# Designing a nanobody against a CdiA-CT RNase A domain protein

The starting design is a 115-residue nanobody (VHH) that sits against loops and a short helical stretch of its target, a bacterial CdiA-CT RNase A domain-containing protein from Methylosinus. All structures and effects here come from comparing computer-predicted complexes, and none is measured.

Target sequence, possibly one domain of the protein: MVTLYDHVGKEDVALIAALESKRIRIGLPFIGVIAYEPAVGSFDSRESANDHVNRVIETNKDRVDSVAEGRRDEVTLQRIFGFRTGKEAFLESGTSKPVVRWTFGVRVVLHADPTSDRGYRVRTAFPVNSRSGR

Starting nanobody: QVQLVESGGALVQPGGSLRLSCAASGFTSDDVFLRWYRQAPGKEREWVAGMKKRTGKTSYEDSVKGRFTISRDDARNTVYLQMNSLKPEDTAVYYCNVLADIDYWGQGTQVTVSS

Here is the predicted structure of the unmutated complex.
Amino acid sequence: MVTLYDHVGKEDVALIAALESKRIRIGLPFIGVIAYEPAVGSFDSRESANDHVNRVIETNKDRVDSVAEGRRDEVTLQRIFGFRTGKEAFLESGTSKPVVRWTFGVRVVLHADPTSDRGYRVRTAFPVNSRSGR
Amino acid sequence: QVQLVESGGALVQPGGSLRLSCAASGFTSDDVFLRWYRQAPGKEREWVAGMKKRTGKTSYEDSVKGRFTISRDDARNTVYLQMNSLKPEDTAVYYCNVLADIDYWGQGTQVTVSS
């Protein structure tokens, strides 16, 4: 079953707080602050999350088969849609203030699971806007 | 306690054949993937062949399809890799693997294909 608790129905404040907690990370040893554009996304509901995840799985047959058959332990799938999939808190490069925006993509991480009839399980899924976390 | 012990690795000429064995103990479930991996010196370990134990469905890495066959003997709790038409590129340490809730690995057996 899909475990989506951290990525379903979150309010803007919770998304911003989750994003800010990721920004505190500093490299070890202290060689500098690594700057990048992290994002934390939320689907609108459990029902829409399930629908979006299934659509991603259905359109990625070859990669799904690789985990379903035990060829790979894990795959990451992504699809951009022509409709809103949820929202994310997002920090643009060179700014310190997060904004919340709509998302139009979905990212799904599958793990091989020999106890499942399908041969895999959804480890996590969340809405996104780009392949590289932009 | 899950234990995997590979055997059958040897030096063979190009075009030759070998059968690798993997004796497994401590397994009582059919809900596993049976797998073979290999690692050449200085290279990453790579998946070679697999079988979903419950169904017997097999799959193979492209470069070994038609040459290698994964099989099993449930009575002896043993997994096999039949390797035919061996090439120098098949030279590696071969590892037995069982994926259940976690990966279980054998110690490996050396296969060397050289003229």

Numbering is sequential along each chain, not by an antibody scheme, and residues belong to the binder unless marked as the target's.

In CDR1, Asp31 rests on target Thr115, and Phe33 lies against target Glu69, Gly70 and Pro114. Arg35 hydrogen-bonds to the backbone of target Gly70 and forms a salt bridge with target Asp73. Framework Trp47 and CDR2 Ser59 touch target Arg71, while Lys52 in CDR2 bonds to the backbone of target Ser116 and Asp117. In CDR3, Asp103 sits near the like-charged target Asp73. Each design is made from the parent sequence, meaning the best one so far.

1. Problem: Would Asp31→Gln/Arg35→Leu make a stronger or a weaker candidate for binding? Solution: Far weaker, by prediction, so the parent sequence stays. The variant cannot be placed reliably on the target. Leucine can supply neither arginine's salt bridge to target Asp73 nor its hydrogen bond to target Gly70, a plausible cause, although Gln31 may contribute.

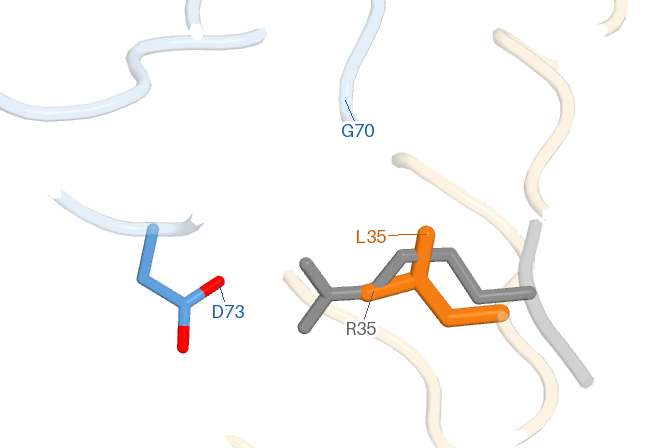
Arg35→Leu beside target Gly70 and Asp73, with the old side chain gray, the new one orange and target residues blue. Here and below, any dashes link polar atoms that lie close in one sampled model; the text counts only contacts that most of the models share.

2. Problem: What is the predicted effect of Asp103→Tyr on binding? Solution: Neutral, and the substitution is not kept. Tyrosine removes a negative charge near target Asp73, then hydrogen-bonds to that residue and leans against it. Phe33 also reaches target Ala112. These contacts look helpful and do not explain the lack of gain.

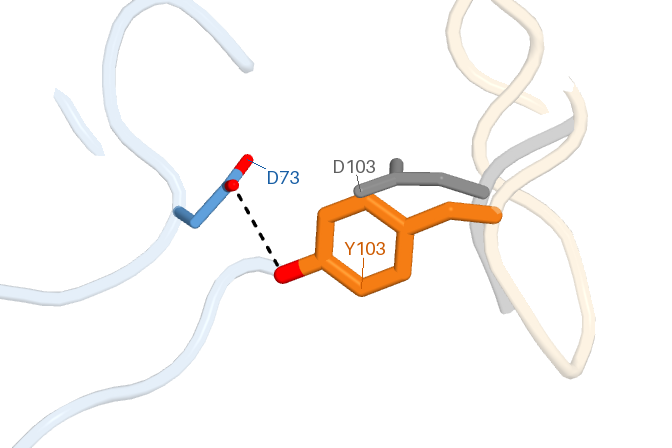
Asp103→Tyr beside target Asp73.

3. Problem: Does Asp31→Gly/Lys52→Leu gain or lose affinity compared with the parent sequence? Solution: It gains predicted affinity and becomes the parent sequence. Leu52 trades lysine's backbone hydrogen bonds for packing against target Pro114 and Asp117, while Gly31 only grazes target Pro114 and Thr115. Phe33 now reaches target Ala68 and Gly119, and Arg54 in CDR2 bonds to the backbone of target Thr115. Together, the substitutions may let this target loop settle more snugly.

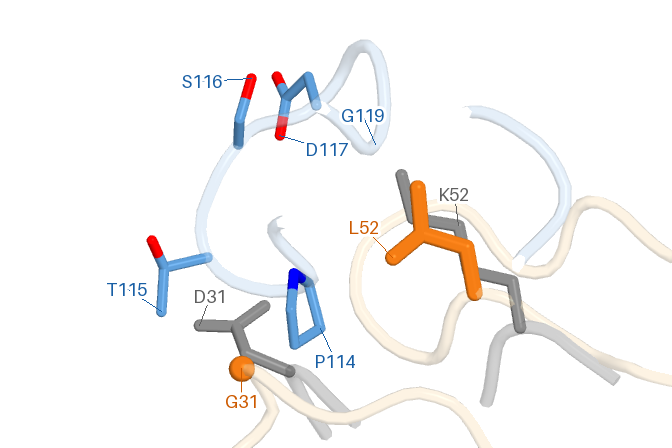
Asp31→Gly/Lys52→Leu with target Pro114, Thr115, Ser116, Asp117 and Gly119.

4. Problem: Does Gly31→His/Phe33→Gly enhance binding? Solution: No, it sharply reduces predicted binding and is dropped. No dependable placement emerges. In the parent sequence, the Phe33 ring spans both target segments, from Ala68 through Gly70 across to Pro114 and Gly119. Glycine probably leaves a hollow there, though the effect of His31 cannot be separated out.

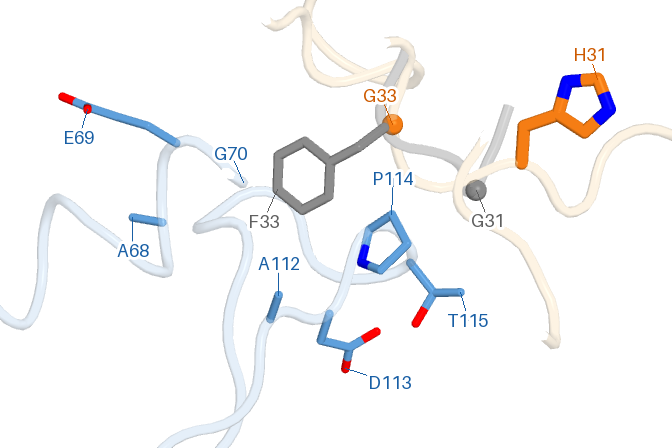
Gly31→His/Phe33→Gly laid onto the parent's pose, near target Ala68, Glu69, Gly70, Pro114 and Thr115.

5. Problem: Would you rate Phe33→Gln/Arg54→Ile as positive, negative or null for affinity? Solution: Strongly negative in the prediction, so the parent sequence stands. How the variant would sit is unclear. Glutamine lacks the broad ring of Phe33, and isoleucine cannot reproduce Arg54's salt bridge to target Asp117 or its hydrogen bond to target Thr115. Either loss could matter.

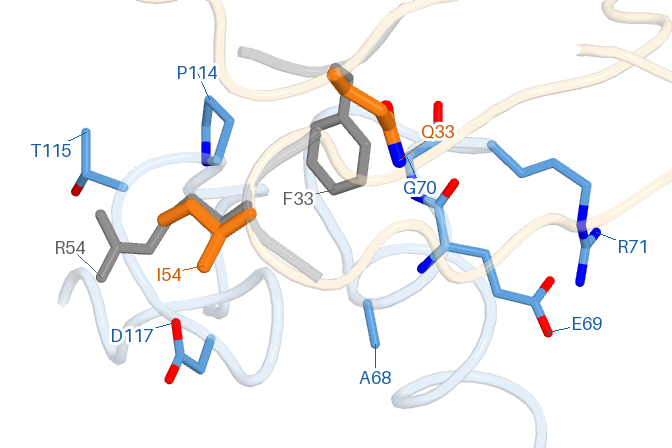
Phe33→Gln/Arg54→Ile laid onto the parent's pose, near target Glu69, Gly70, Pro114, Thr115 and Asp117.

6. Problem: Would Phe33→Trp give a stronger or a weaker candidate? Solution: Stronger, the prediction suggests, and Trp33 is carried forward. It retains the packing against target Ala68, Glu69, Gly70, Pro114 and Gly119 and adds a hydrogen bond to the backbone of that last residue. Trp47 gains contact with target Gly70, and Leu52 with target Gly119. This lone substitution earns the credit, probably because indole combines a wide aromatic face with a hydrogen-bond donor.

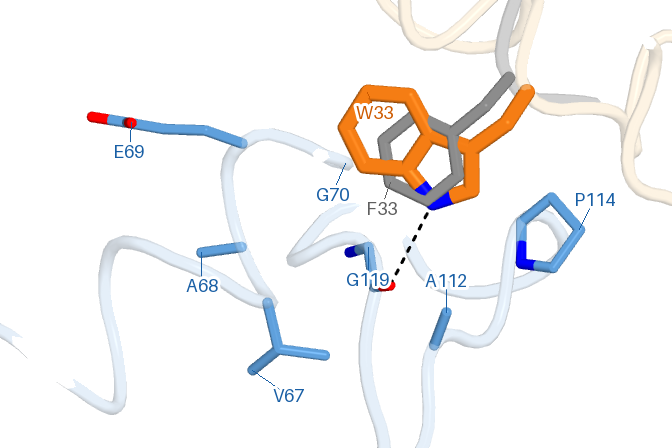
Phe33→Trp among target Ala68, Glu69, Gly70, Pro114 and Gly119.

7. Problem: What is the effect of Gly31→Phe/Leu99→Ala on binding? Solution: Negative, by a wide predicted margin, and neither is kept. The modelled complex has no trustworthy arrangement. Beforehand, Gly31 and CDR3 Leu99 only brush the target, the latter at target Asp73, Ala112 and Pro114, so lost contacts explain little. Phenylalanine may crowd the interface, or alanine may leave CDR3 less supported.

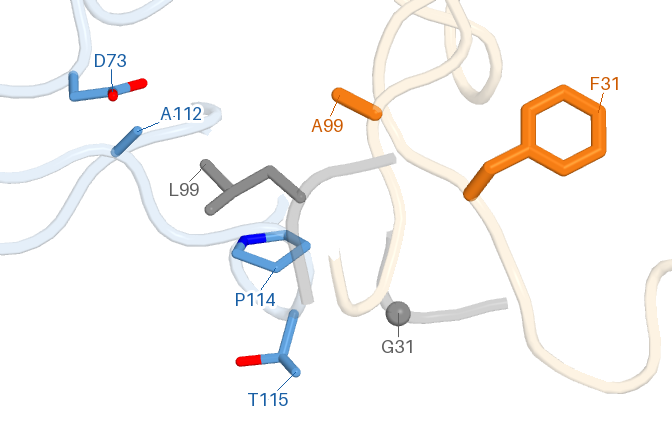
Gly31→Phe/Leu99→Ala with target Asp73, Ala112, Pro114 and Thr115.

8. Problem: Does Arg54→Asn/Leu99→Arg gain or lose affinity, and why? Solution: It loses much predicted affinity and is set aside. Asn54 bonds to the backbone of target Pro114 but gives up arginine's hold on target Thr115 and Asp117. Trp33 loses its bond to target Gly119, and Trp47 and Leu52 lose some packing. Arg99 forms a new salt bridge with target Asp73, which apparently does not compensate.

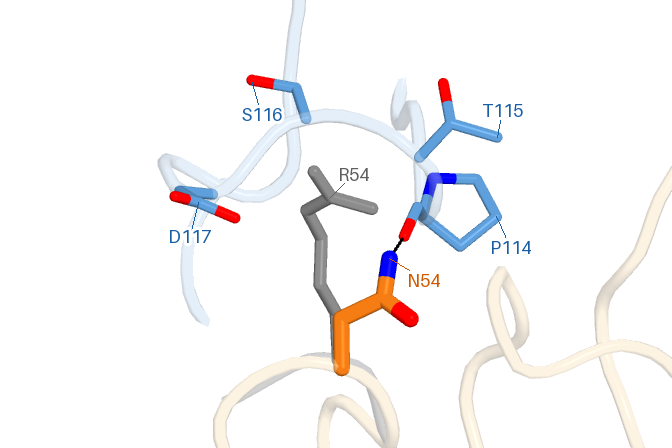
Arg54→Asn beside target Pro114, Thr115, Ser116 and Asp117.

9. Problem: Does Asp30→Asn/Thr58→Ile enhance binding? Solution: No, predicted binding is about the same, and the parent sequence is retained. Either residue at position 30 in CDR1 merely skims target Pro114, and position 58 in CDR2 makes no lasting contact, which may explain the tolerance. Elsewhere, Lys57 gains a bond to the backbone of target Ala68, while Leu52 slips off target Asp117.

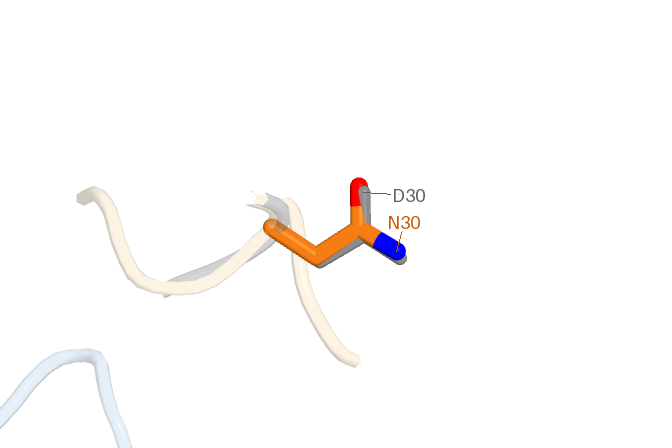
Asp30→Asn, with no target residue near enough to draw.

10. Problem: Is Arg35→Tyr/Leu52→Asn positive, negative or null for affinity? Solution: Heavily negative, as computed, so it is discarded. The prediction finds no convincing fit. Tyrosine lacks the charge that pairs Arg35 with target Asp73, and polar asparagine may be a poor replacement for leucine against target Pro114, Asp117 and Gly119. Both sides of the interface could suffer at once.

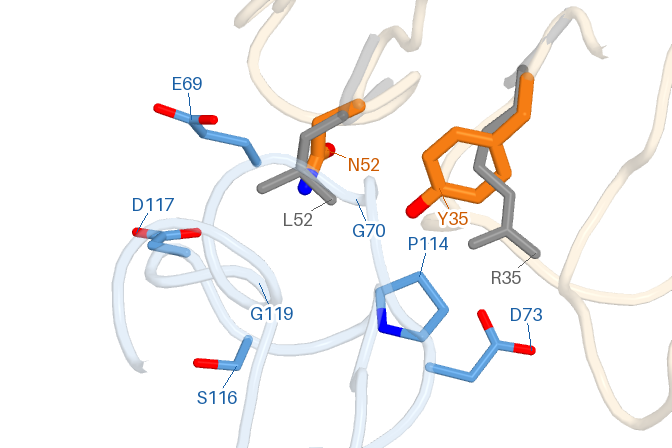
Arg35→Tyr/Leu52→Asn laid onto the parent's pose, near target Gly70, Asp73, Pro114, Asp117 and Gly119.

11. Problem: Would Val32→Thr/Ser59→Asp be a stronger or a weaker candidate? Solution: Much weaker, as modelled, leaving the parent sequence in place. The variant's position on the target is uncertain. In the parent sequence, Ser59 touches target Glu69 and bonds to its backbone, so aspartate may be repelled there. Val32 in CDR1 hardly meets target Pro114, but replacing it could alter the loop's shape.

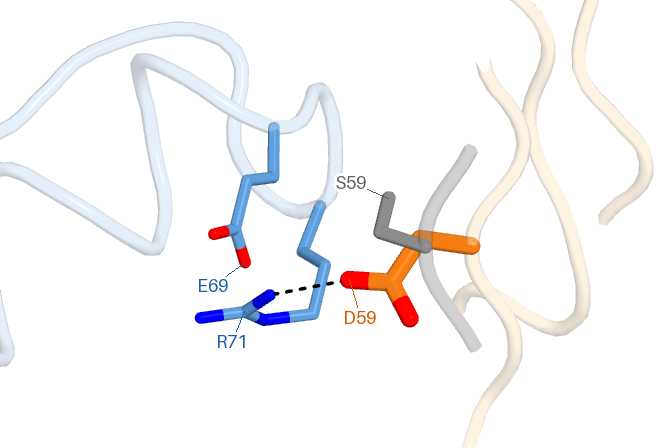
Ser59→Asp beside target Glu69 and Arg71.

12. Problem: Briefly, what does Val32→Phe/Ser59→Tyr do to binding? Solution: The predicted effect is very negative, and the pair is rejected. Again no reliable complex emerges, this time without any added charge. Tyrosine may be too large for serine's place against target Glu69, or phenylalanine may distort CDR1. Neither design separates the two positions.

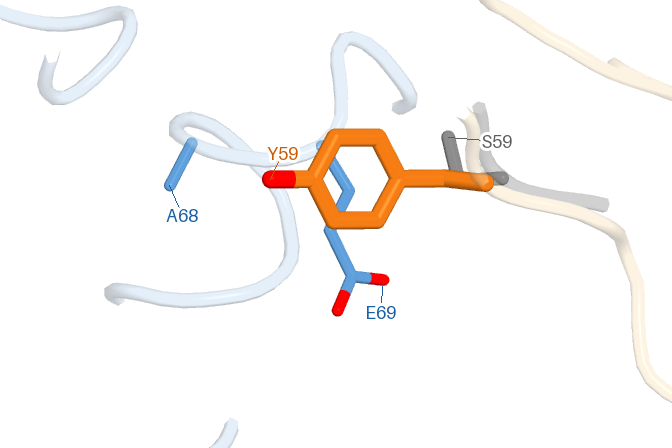
Ser59→Tyr beside target Ala68 and Glu69.

13. Problem: Does Lys57→Arg/Asp103→Asn gain or lose affinity? Solution: It gains computed affinity, and both substitutions enter the parent sequence. Where Lys57 in CDR2 has no steady partner, arginine's several donors reach the backbone of target Ala68, Asp117 and Arg118. Asn103 replaces the like-charge pairing with a hydrogen bond to target Asp73. Tyr103 does much the same without benefit, which hints that Arg57 matters more, but no design isolates it.

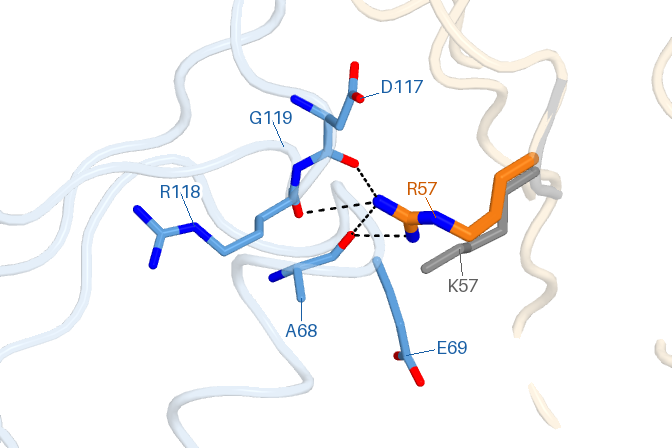
Lys57→Arg with target Ala68, Asp117 and Arg118.

14. Problem: Does Leu52→Gly/Arg54→Glu enhance binding? Solution: No, it greatly reduces expected binding and is not adopted. Gly52 loses leucine's packing, and Glu54 only grazes target Thr115, with the salt bridge to target Asp117 gone. Trp33 also parts from target Ala68 and Gly119, although Leu99 gains contact with target Asp73. A cavity and a reversed charge probably loosen the hold on the target loop.

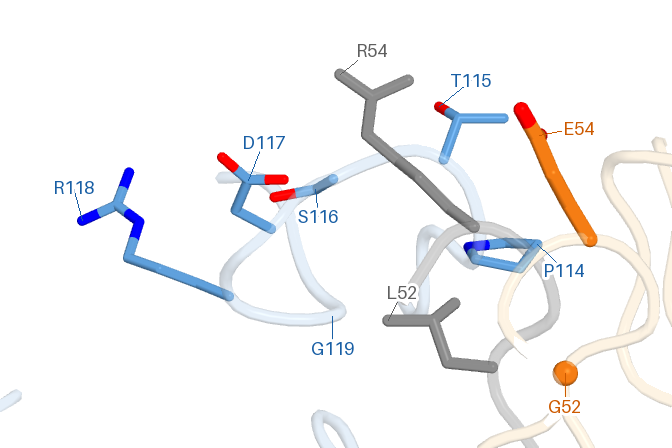
Leu52→Gly/Arg54→Glu along target Pro114 through Gly119.

15. Problem: How would you rate Gly31→Tyr/Arg57→Asn for affinity: positive, negative or null? Solution: Negative, with a large predicted loss, so the parent sequence holds. Tyr31 lies against target Pro114 and Thr115, and Arg54 gains a bond to the backbone of target Ser116. However, Asn57 makes none of arginine's bonds, presumably because it is too short. Trp33 also loses its hold on target Gly119, and Trp47 its hydrogen bond to target Gly70. Either substitution could drive this shift.

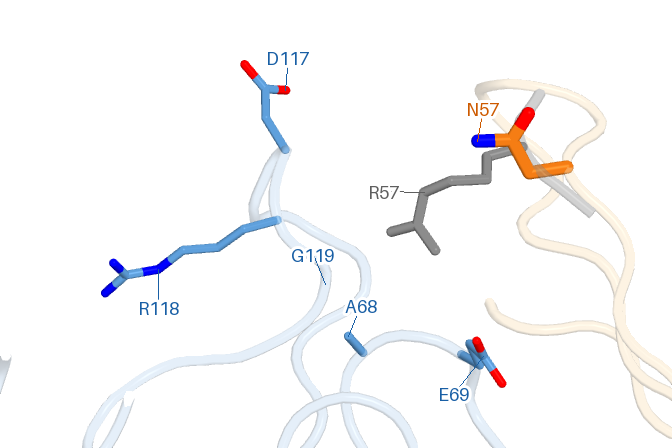
Arg57→Asn with target Ala68, Asp117 and Arg118.

The best design overall is design 13, which carries Asp31→Gly/Phe33→Trp/Lys52→Leu/Lys57→Arg/Asp103→Asn. It is predicted to bind far better than the starting design, with moderate confidence in its modelled interface.

Final sequence: QVQLVESGGALVQPGGSLRLSCAASGFTSDGVWLRWYRQAPGKEREWVAGMLKRTGRTSYEDSVKGRFTISRDDARNTVYLQMNSLKPEDTAVYYCNVLADINYWGQGTQVTVSS

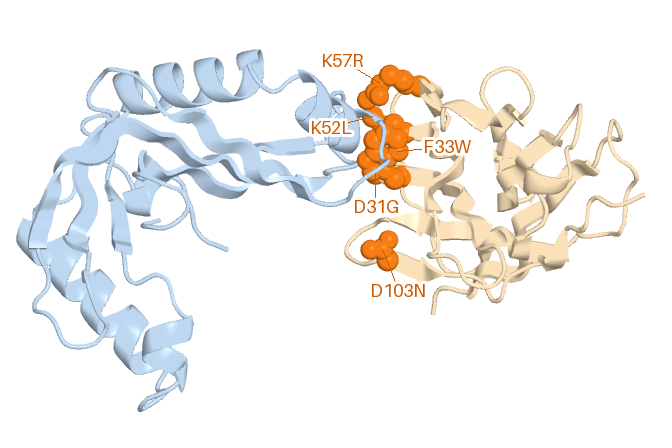
The final complex, with the target pale blue, the binder pale orange and side chains that differ from the start as orange spheres.

For this target, the predictions favor a binder that spans two target segments, Ala68 to Asp73 and Pro114 to Gly119, and offers hydrogen bonds to their backbone. The clearest preference is for tryptophan at position 33, which touches both. Evidence from paired substitutions supports hydrophobic leucine at 52 against target Pro114 and a long, donor-rich arginine at 57. It also supports arginines at 35 and 54, facing target Asp73 and Asp117 respectively. Trp47, a small polar Ser59 and a neutral Asn103 round out the main contacts, although removing the charge at 103 is not shown to help by itself.

The predictions disfavor designs that remove the ring at 33, replace those arginines, or put glycine or asparagine at 52. Designs with acidic or bulky residues at 59, large ones at 31, or replacements for Val32 or Leu99 also fare badly. Each of these cautions rests on paired substitutions, so the blame for any one position remains an inference.